Nanobody variants against a bacterial nucleotidyl transferase domain

The binder covers a mostly helical surface of a bacterial polymerase nucleotidyl transferase domain-containing protein, where leucines and glutamines lie beside several acidic side chains and short stretches of loop. All structures here, and every rise or fall in binding, come from computation and have not been checked by measurement.

Target: MKNRYDRFLTDKERKGLQLFSHQLRQLLGDELQEIELFGSKVRGDSDQESDIDILIIVKSKDWRIHEEICGLAADINLDYDCNISPVIYSQEEYGKNRYFRTLFIQYIEREGIPL

Starting nanobody: QVQLQESGGGLVQPGGSLRLSCAASGSISSFRIMGWYRQPPGKQREWVATISRYGYTNYADSVKGRFAISRDNAKNTVYLQMNDLKPEDTAVYYCNALRGAVESWGQGTQVTVSS

Backbone model:
């Protein structure tokens, strides 16, 4: 049986996402708190042009970390012809969003799949 | 493809220090993840340290506080400063560079920590 998170991914998307997740953990170590797939690739209402939406929670508010994550995604997107779309929060930012119960947090808590 | 060459290995007594260098044949500025791995005698290659393009660093627990990785993009060189060396640090040390699916390895340099 296929892993639940890759059910609606092409072979290229699966390989790209696996490499992204692996390299992200290498890059960030303990700074990385959470990495989850959400959006149409989880719900199954995607098409071939749909993004691979990835929630990433990190400890720190650091622009360098944001740039590193986005650049990593861009390199892998080019090599694997996929559309990994990082959504990046610090723990503080995510906590504020949870406190105010934003619509986005409600979707993540309902459908997010850990990588 | 960039070629990587390690240097600076050798024989050192416990408690001593060594500085490894990894010189690249071309620009390393596009490699988002560079790092050091080591292969102890009779064991599998294991991760030691990683440095990002913007200087964010991560270390294996076994070397944290004793080793320091740094990166000089102008010199196309990555360094590993190894302090308070222990017999268990004996290994062939390899430099590694990653950009998306592109991966480069050096040939390795021997570090031996012995009385």
């Amino acid at each position: 049986m296929k892993n639940r998170y890759d059910r609606f991914l092409t072979d290229k998307e699966r390989k790209g996402l696996q490499l992204f997740s692996h390299q992200l953990r290498q890059l960030l170590g303990d700074e990385l708190q959470e990495i989850e797939l959400f959006g149409s690739k989880v719900r199954g209402d995607s098409d071939q042009e749909s993004d691979i939406d990835i929630l990433i929670i990190v400890k720190s508010k650091d622009w360098r970390i944001h740039e590193e994550i986005c650049g990593l995604a861009a390199d892998i997107n080019l090599d694997y012809d996929c559309n990994i779309s990082p959504v990046i929060y610090s723990q503080e930012e995510y906590g504020k969003n949870r406190y105010f119960r934003t619509l986005f947090i409600q979707y993540i808590e309902r459908e997010g799949i850990p990588l | 493809q960039v070629q990587l060459q390690e240097s600076g290995g050798g024989l050192v007594q416990p408690g001593g220090s060594l500085r490894l260098s990894c010189a690249a044949s071309g620009s390393i500025s596009s490699f988002r993840i560079m790092g050091w791995y080591r292969q102890p005698p009779g064991k599998q290659r294991e991760w030691v340290a990683t440095i990002s393009r913007y200087g964010y660093t991560n270390y294996a627990d076994s070397v944290k506080g004793r080793f320091a990785i740094s990166r000089d993009n102008a010199k196309n060189t990555v360094y590993l400063q190894m302090n308070d060396l222990k017999p268990e640090d004996t290994a062939v040390y390899y430099c590694n560079a990653l950009r998306g699916a592109v991966e480069s390895w050096g040939q390795g340099t021997q570090v031996t920590v012995s009385s």

Residues are numbered sequentially along each chain, without an antibody numbering scheme. Every change is in the binder, and each variant is compared with the baseline, the best design so far.

1. What does N58S/G100S do? Result: Computed binding goes down sharply. In the baseline, N58 in CDR2 rests against target G29, and the backbone of G100 in CDR3 hydrogen-bonds to target Q23. The variant has no reliable pose, so neither serine can be singled out.

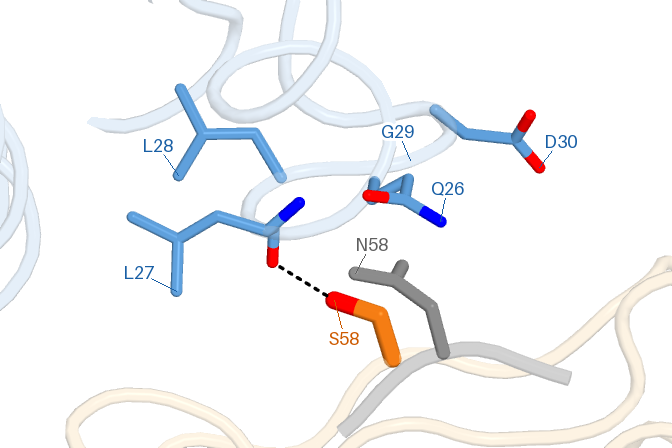
N58S beside target Q26 to D30, with the old side chain gray, the new one orange and target residues blue. Throughout, dashed lines are the polar contacts of just the one model drawn; the discussion ignores those that don't recur across predictions.

2. How does R53K/L98T fare? Result: The modelled interface improves, and this becomes the baseline. R53 in CDR2 has a backbone hydrogen bond to target E68, and L98 in CDR3 packs against target Q23. Lysine keeps the positive charge and threonine is smaller and more polar, but each only grazes its partner, leaving the gain unexplained.

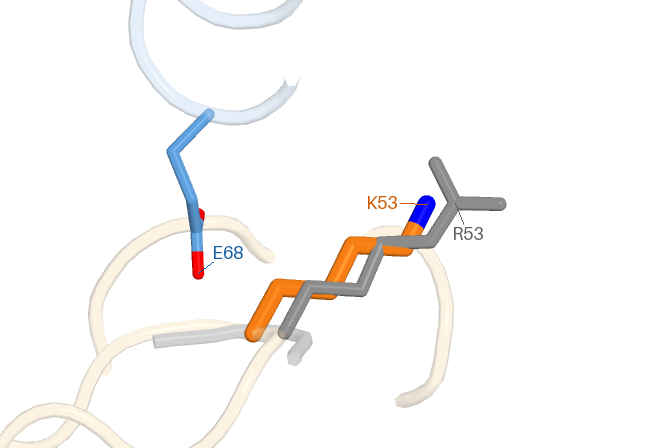
R53K next to target E68.

3. What follows from S30K/N58Y? Result: The variant is predicted to bind worse. In CDR1, S30 brushes target D75, while lysine finds no lasting partner. Y58 turns light contacts into packing on target L27, L28 and G29 and bonds to the L28 backbone. However, binder T50 loses its hydrogen bond to the target Q26 backbone, which may offset those gains.

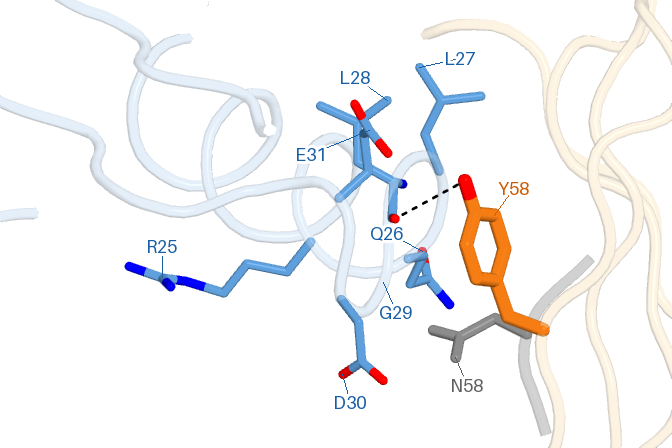
N58Y beside target R25 to E31.

4. What happens with G100R/A101M? Result: The predicted effect is strongly negative. These small CDR3 residues use their backbones to bond to target Q23 and D79, and A101 also nestles against target D79 and Y80. No dependable pose emerges, perhaps because long side chains prevent so close an approach.

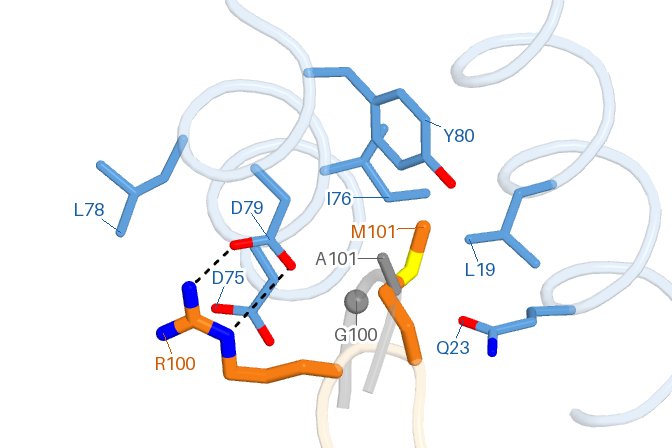
G100R/A101M among target L19, Q23, D75, I76, D79 and Y80.

5. How does CDR2 respond to S52I/Y54H? Result: The modelled interface deteriorates greatly. Isoleucine packs on target L27 and E68 but lacks the hydroxyl through which S52 bonds to E68. H54 touches target R64 and hydrogen-bonds to E68, though the backbone bond made by Y54 is gone. Binder R32 gains a salt bridge to E68, while binder T50 loses its bond to target Q26. The lost hydrogen bonds may outweigh the new contacts.

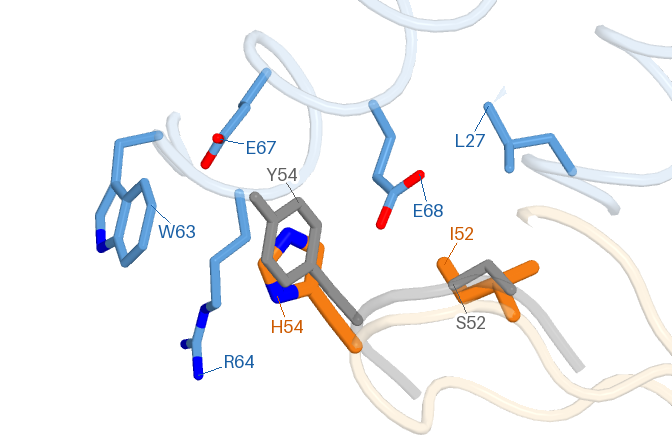
S52I/Y54H near target L27, W63, R64, E67 and E68.

6. What is the effect of I33L/Y56L? Result: Computed binding goes up, and both changes are carried forward. In CDR1, leucine keeps the packing of I33 on target Q23 and L27 and adds Q26. In CDR2, Y56 bonds to target D62 and packs on I65, whereas L56 only skims target L27 and L28. A better fit at 33 is plausible, but the pair is not separated.

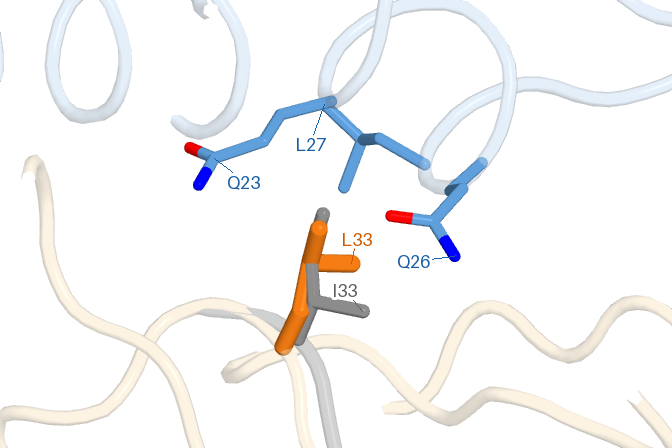
I33L against target Q23, Q26 and L27.

7. What comes of S52R/N58W? Result: This pair is expected to hurt badly. In the baseline, S52 hydrogen-bonds to target E68, and N58 to the backbone of target Q26 and L27. Arginine might seem a natural partner for glutamate, yet the variant cannot be placed with confidence. Crowding of CDR2 is one possible cause.

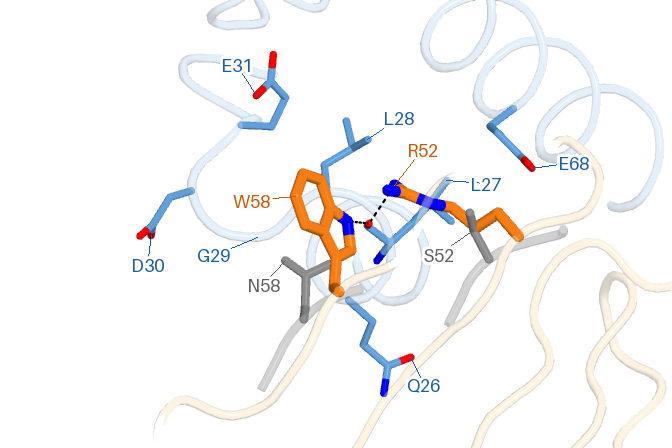
S52R/N58W near target Q26 to E31 and E68.

8. Where does R32K/G100R lead? Result: Computed binding goes down steeply, with no trustworthy pose. R32 in CDR1 packs on target G71 and L72, bonds to the G71 backbone and forms a salt bridge with D75. Lysine keeps the charge but offers fewer hydrogen-bond donors. G100R again replaces the glycine that bonds to target Q23, so the cost of R32K alone is unknown.

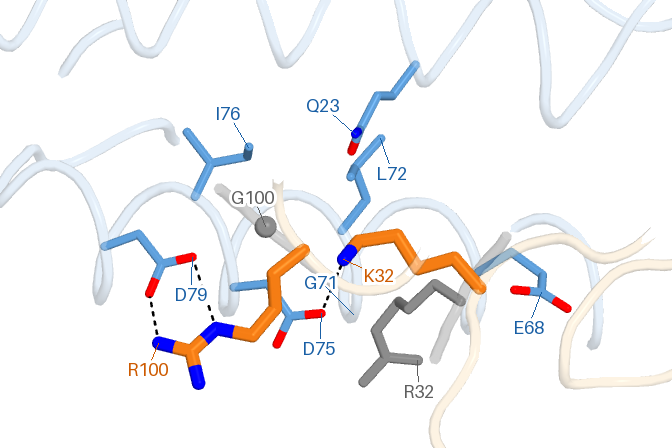
R32K/G100R near target Q23, E68, G71, L72 and D75.

9. How does T50A/N58I compare? Result: It is predicted to bind much worse. Both original CDR2 residues hydrogen-bond to the target backbone, T50 at Q26 and N58 at Q26 and L27, which nonpolar side chains cannot do. A50 has no stable contact, and I58 merely packs on target L28. Binder L33 also loses target Q23, and new packing by binder S52 and L56 apparently does not compensate.

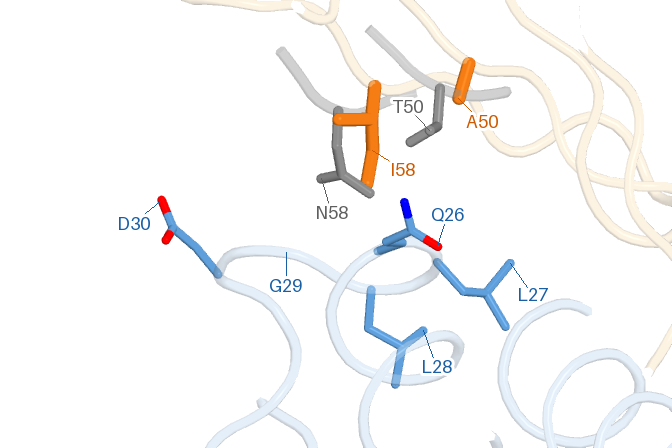
T50A/N58I beside target Q26 to D30.

10. What does S52Y/G100Y bring? Result: The predicted effect is heavily negative. Aromatic rings replace the small residues that bond to target E68 and Q23, and no convincing pose is found. Either ring could be too bulky for its site.

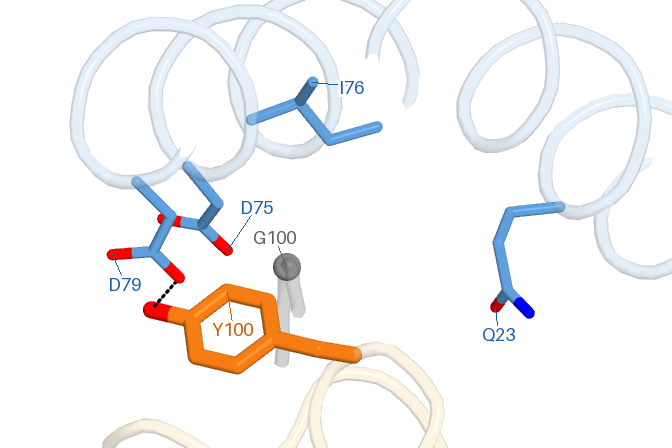
G100Y near target Q23, D75, I76 and D79.

11. What happens with Y54L/N58S? Result: The variant is predicted to bind better and becomes the baseline. L54 keeps the tyrosine's contacts with target W63, R64 and E68, adding packing on E67 and a backbone bond to R64. S58 retains the bond to the target Q26 backbone but not to L27. Binder R32 gains a salt bridge to target E68 and binder S52 and L56 gain packing, while binder L33 loses its packing on target Q26 and T50 its bond there. Leucine may seat CDR2 more closely on the helix. N58S also appears in variant 1, which now casts suspicion on G100S.

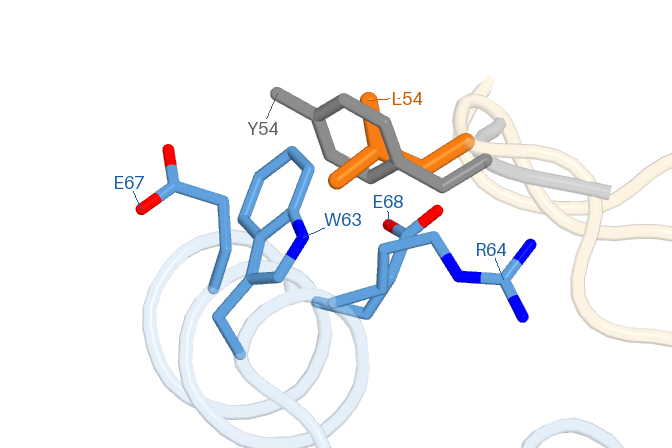
Y54L against target W63, R64, E67 and E68.

12. What about S52T/L54Y? Result: The modelled interface deteriorates. T52 keeps the hydrogen bond to target E68 and adds packing on L27, but Y54 gives up leucine's contact with target W63 and its backbone bond to R64. Binder L33 regains target Q26, while binder S58 loses its bond there and L56 leaves target E68. A slight displacement of CDR2 could account for this.

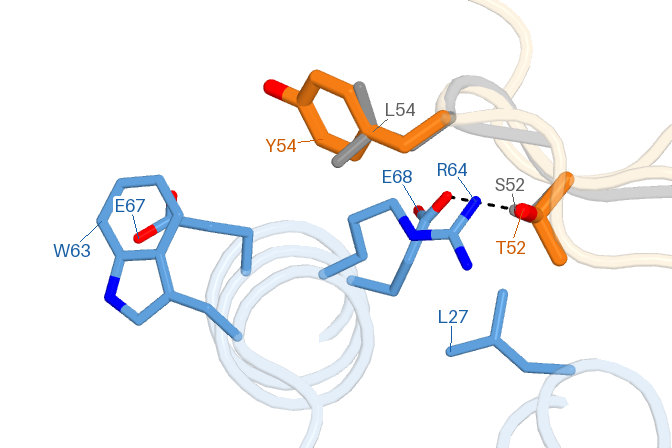
S52T/L54Y near target L27, W63, R64, E67 and E68.

13. How does CDR3 take R99Y/G100P? Result: Computed binding goes far down. Y99 packs on target D75 as arginine does, but without a complementary charge. P100 lies against target D75 and I76, and glycine's backbone bond to Q23 disappears. Proline has no backbone NH and restricts the loop's shape, either of which may matter.

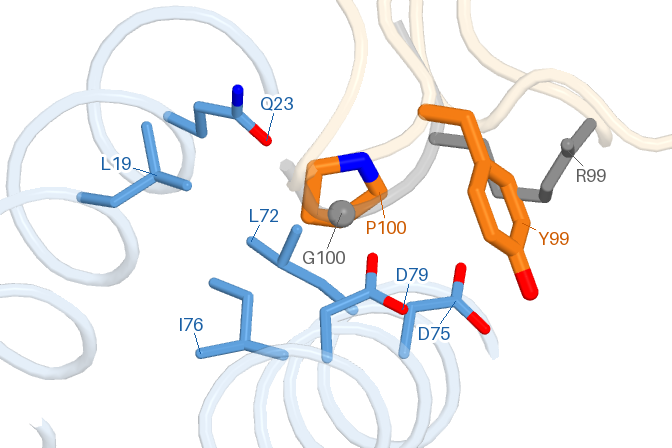
R99Y/G100P among target L19, Q23, L72, D75, I76 and D79.

14. What does T50K/S52A do? Result: It is expected to hurt. K50 packs on target Q26 just as threonine does, while A52 still touches target E68 but cannot hydrogen-bond to it. Binder L54 also loses its hold on target W63 and R64, suggesting that the serine hydroxyl helps position the loop, although lysine may contribute to the loss.

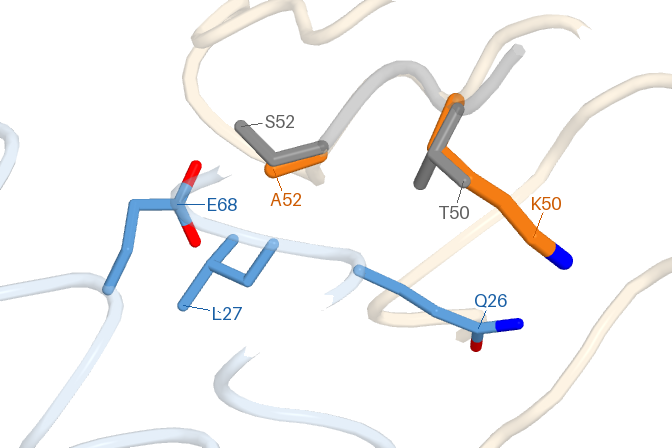
T50K/S52A near target Q26, L27 and E68.

15. How does L54A/R99Y fare? Result: The predicted effect is negative. A54 preserves the backbone bonds to target R64 and E68 but no longer reaches W63 or E67. Y99 again packs on target D75 without a positive charge. Reduced packing, lost charge attraction or both could be responsible.

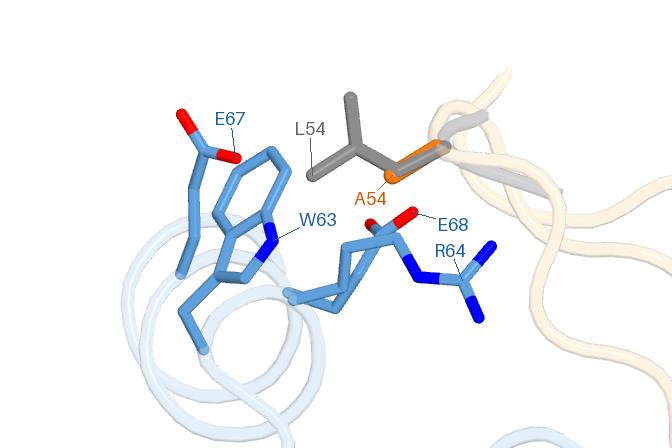
L54A against target W63, R64, E67 and E68.

16. What follows from L54F/S58R? Result: Computed binding is essentially unchanged, and the baseline stays. F54 covers the same target residues as leucine but loses the backbone bond to R64. R58 keeps the bond to the target Q26 backbone and adds packing on L28 and G29. Binder L56 leaves target E68, and binder K64 loses its salt bridge to target D30. Gains and losses may cancel.

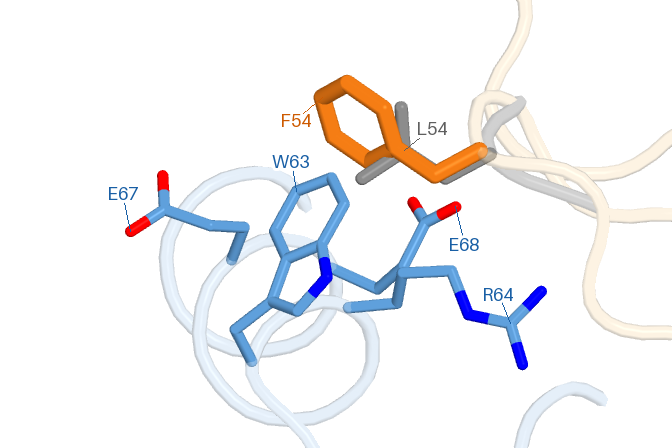
L54F against target W63, R64, E67 and E68.

Variant 11 is the best design overall, carrying I33L/R53K/Y54L/Y56L/N58S/L98T. It is predicted to bind far better than the start, and its interface is modelled with confidence.

Final nanobody: QVQLQESGGGLVQPGGSLRLSCAASGSISSFRLMGWYRQPPGKQREWVATISKLGLTSYADSVKGRFAISRDNAKNTVYLQMNDLKPEDTAVYYCNATRGAVESWGQGTQVTVSS

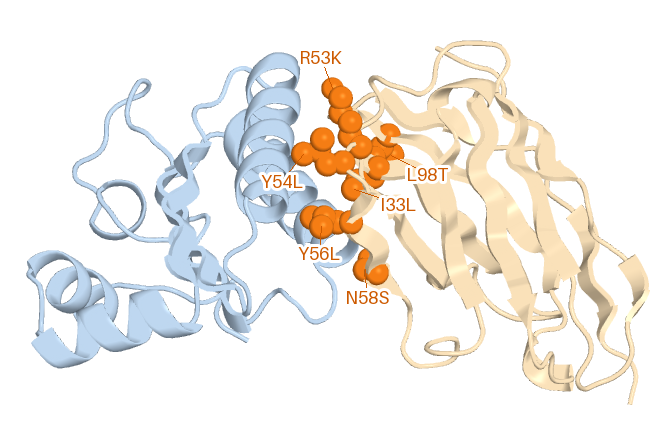
The whole final complex, with the target pale blue, the binder pale orange and side chains that differ from the start as orange spheres.

What does this target want from a binder? The predictions favor a CDR2 that sits closely around target E68, with a small hydroxyl-bearing serine at binder position 52, backbone bonds from 53 and 54, and leucines at 54 and 56 packing along the helix. Phenylalanine at 54 appears tolerable alongside R58. In the best model, binder R32 forms salt bridges with target E68 and D75, and binder L33 covers target Q23 and L27. Target Q26 takes hydrogen bonds from binder Y37 and S58, and position 58 seems to suit a hydrogen-bonding side chain, though that alone is not enough. In CDR3, small G100 and A101 bring the backbone up to target Q23 and D79.

The predictions argue most strongly against replacing G100, putting bulk at 52, or removing the polar groups at 50 and 58 together. Since every variant pairs two changes, these preferences for individual positions remain inferences.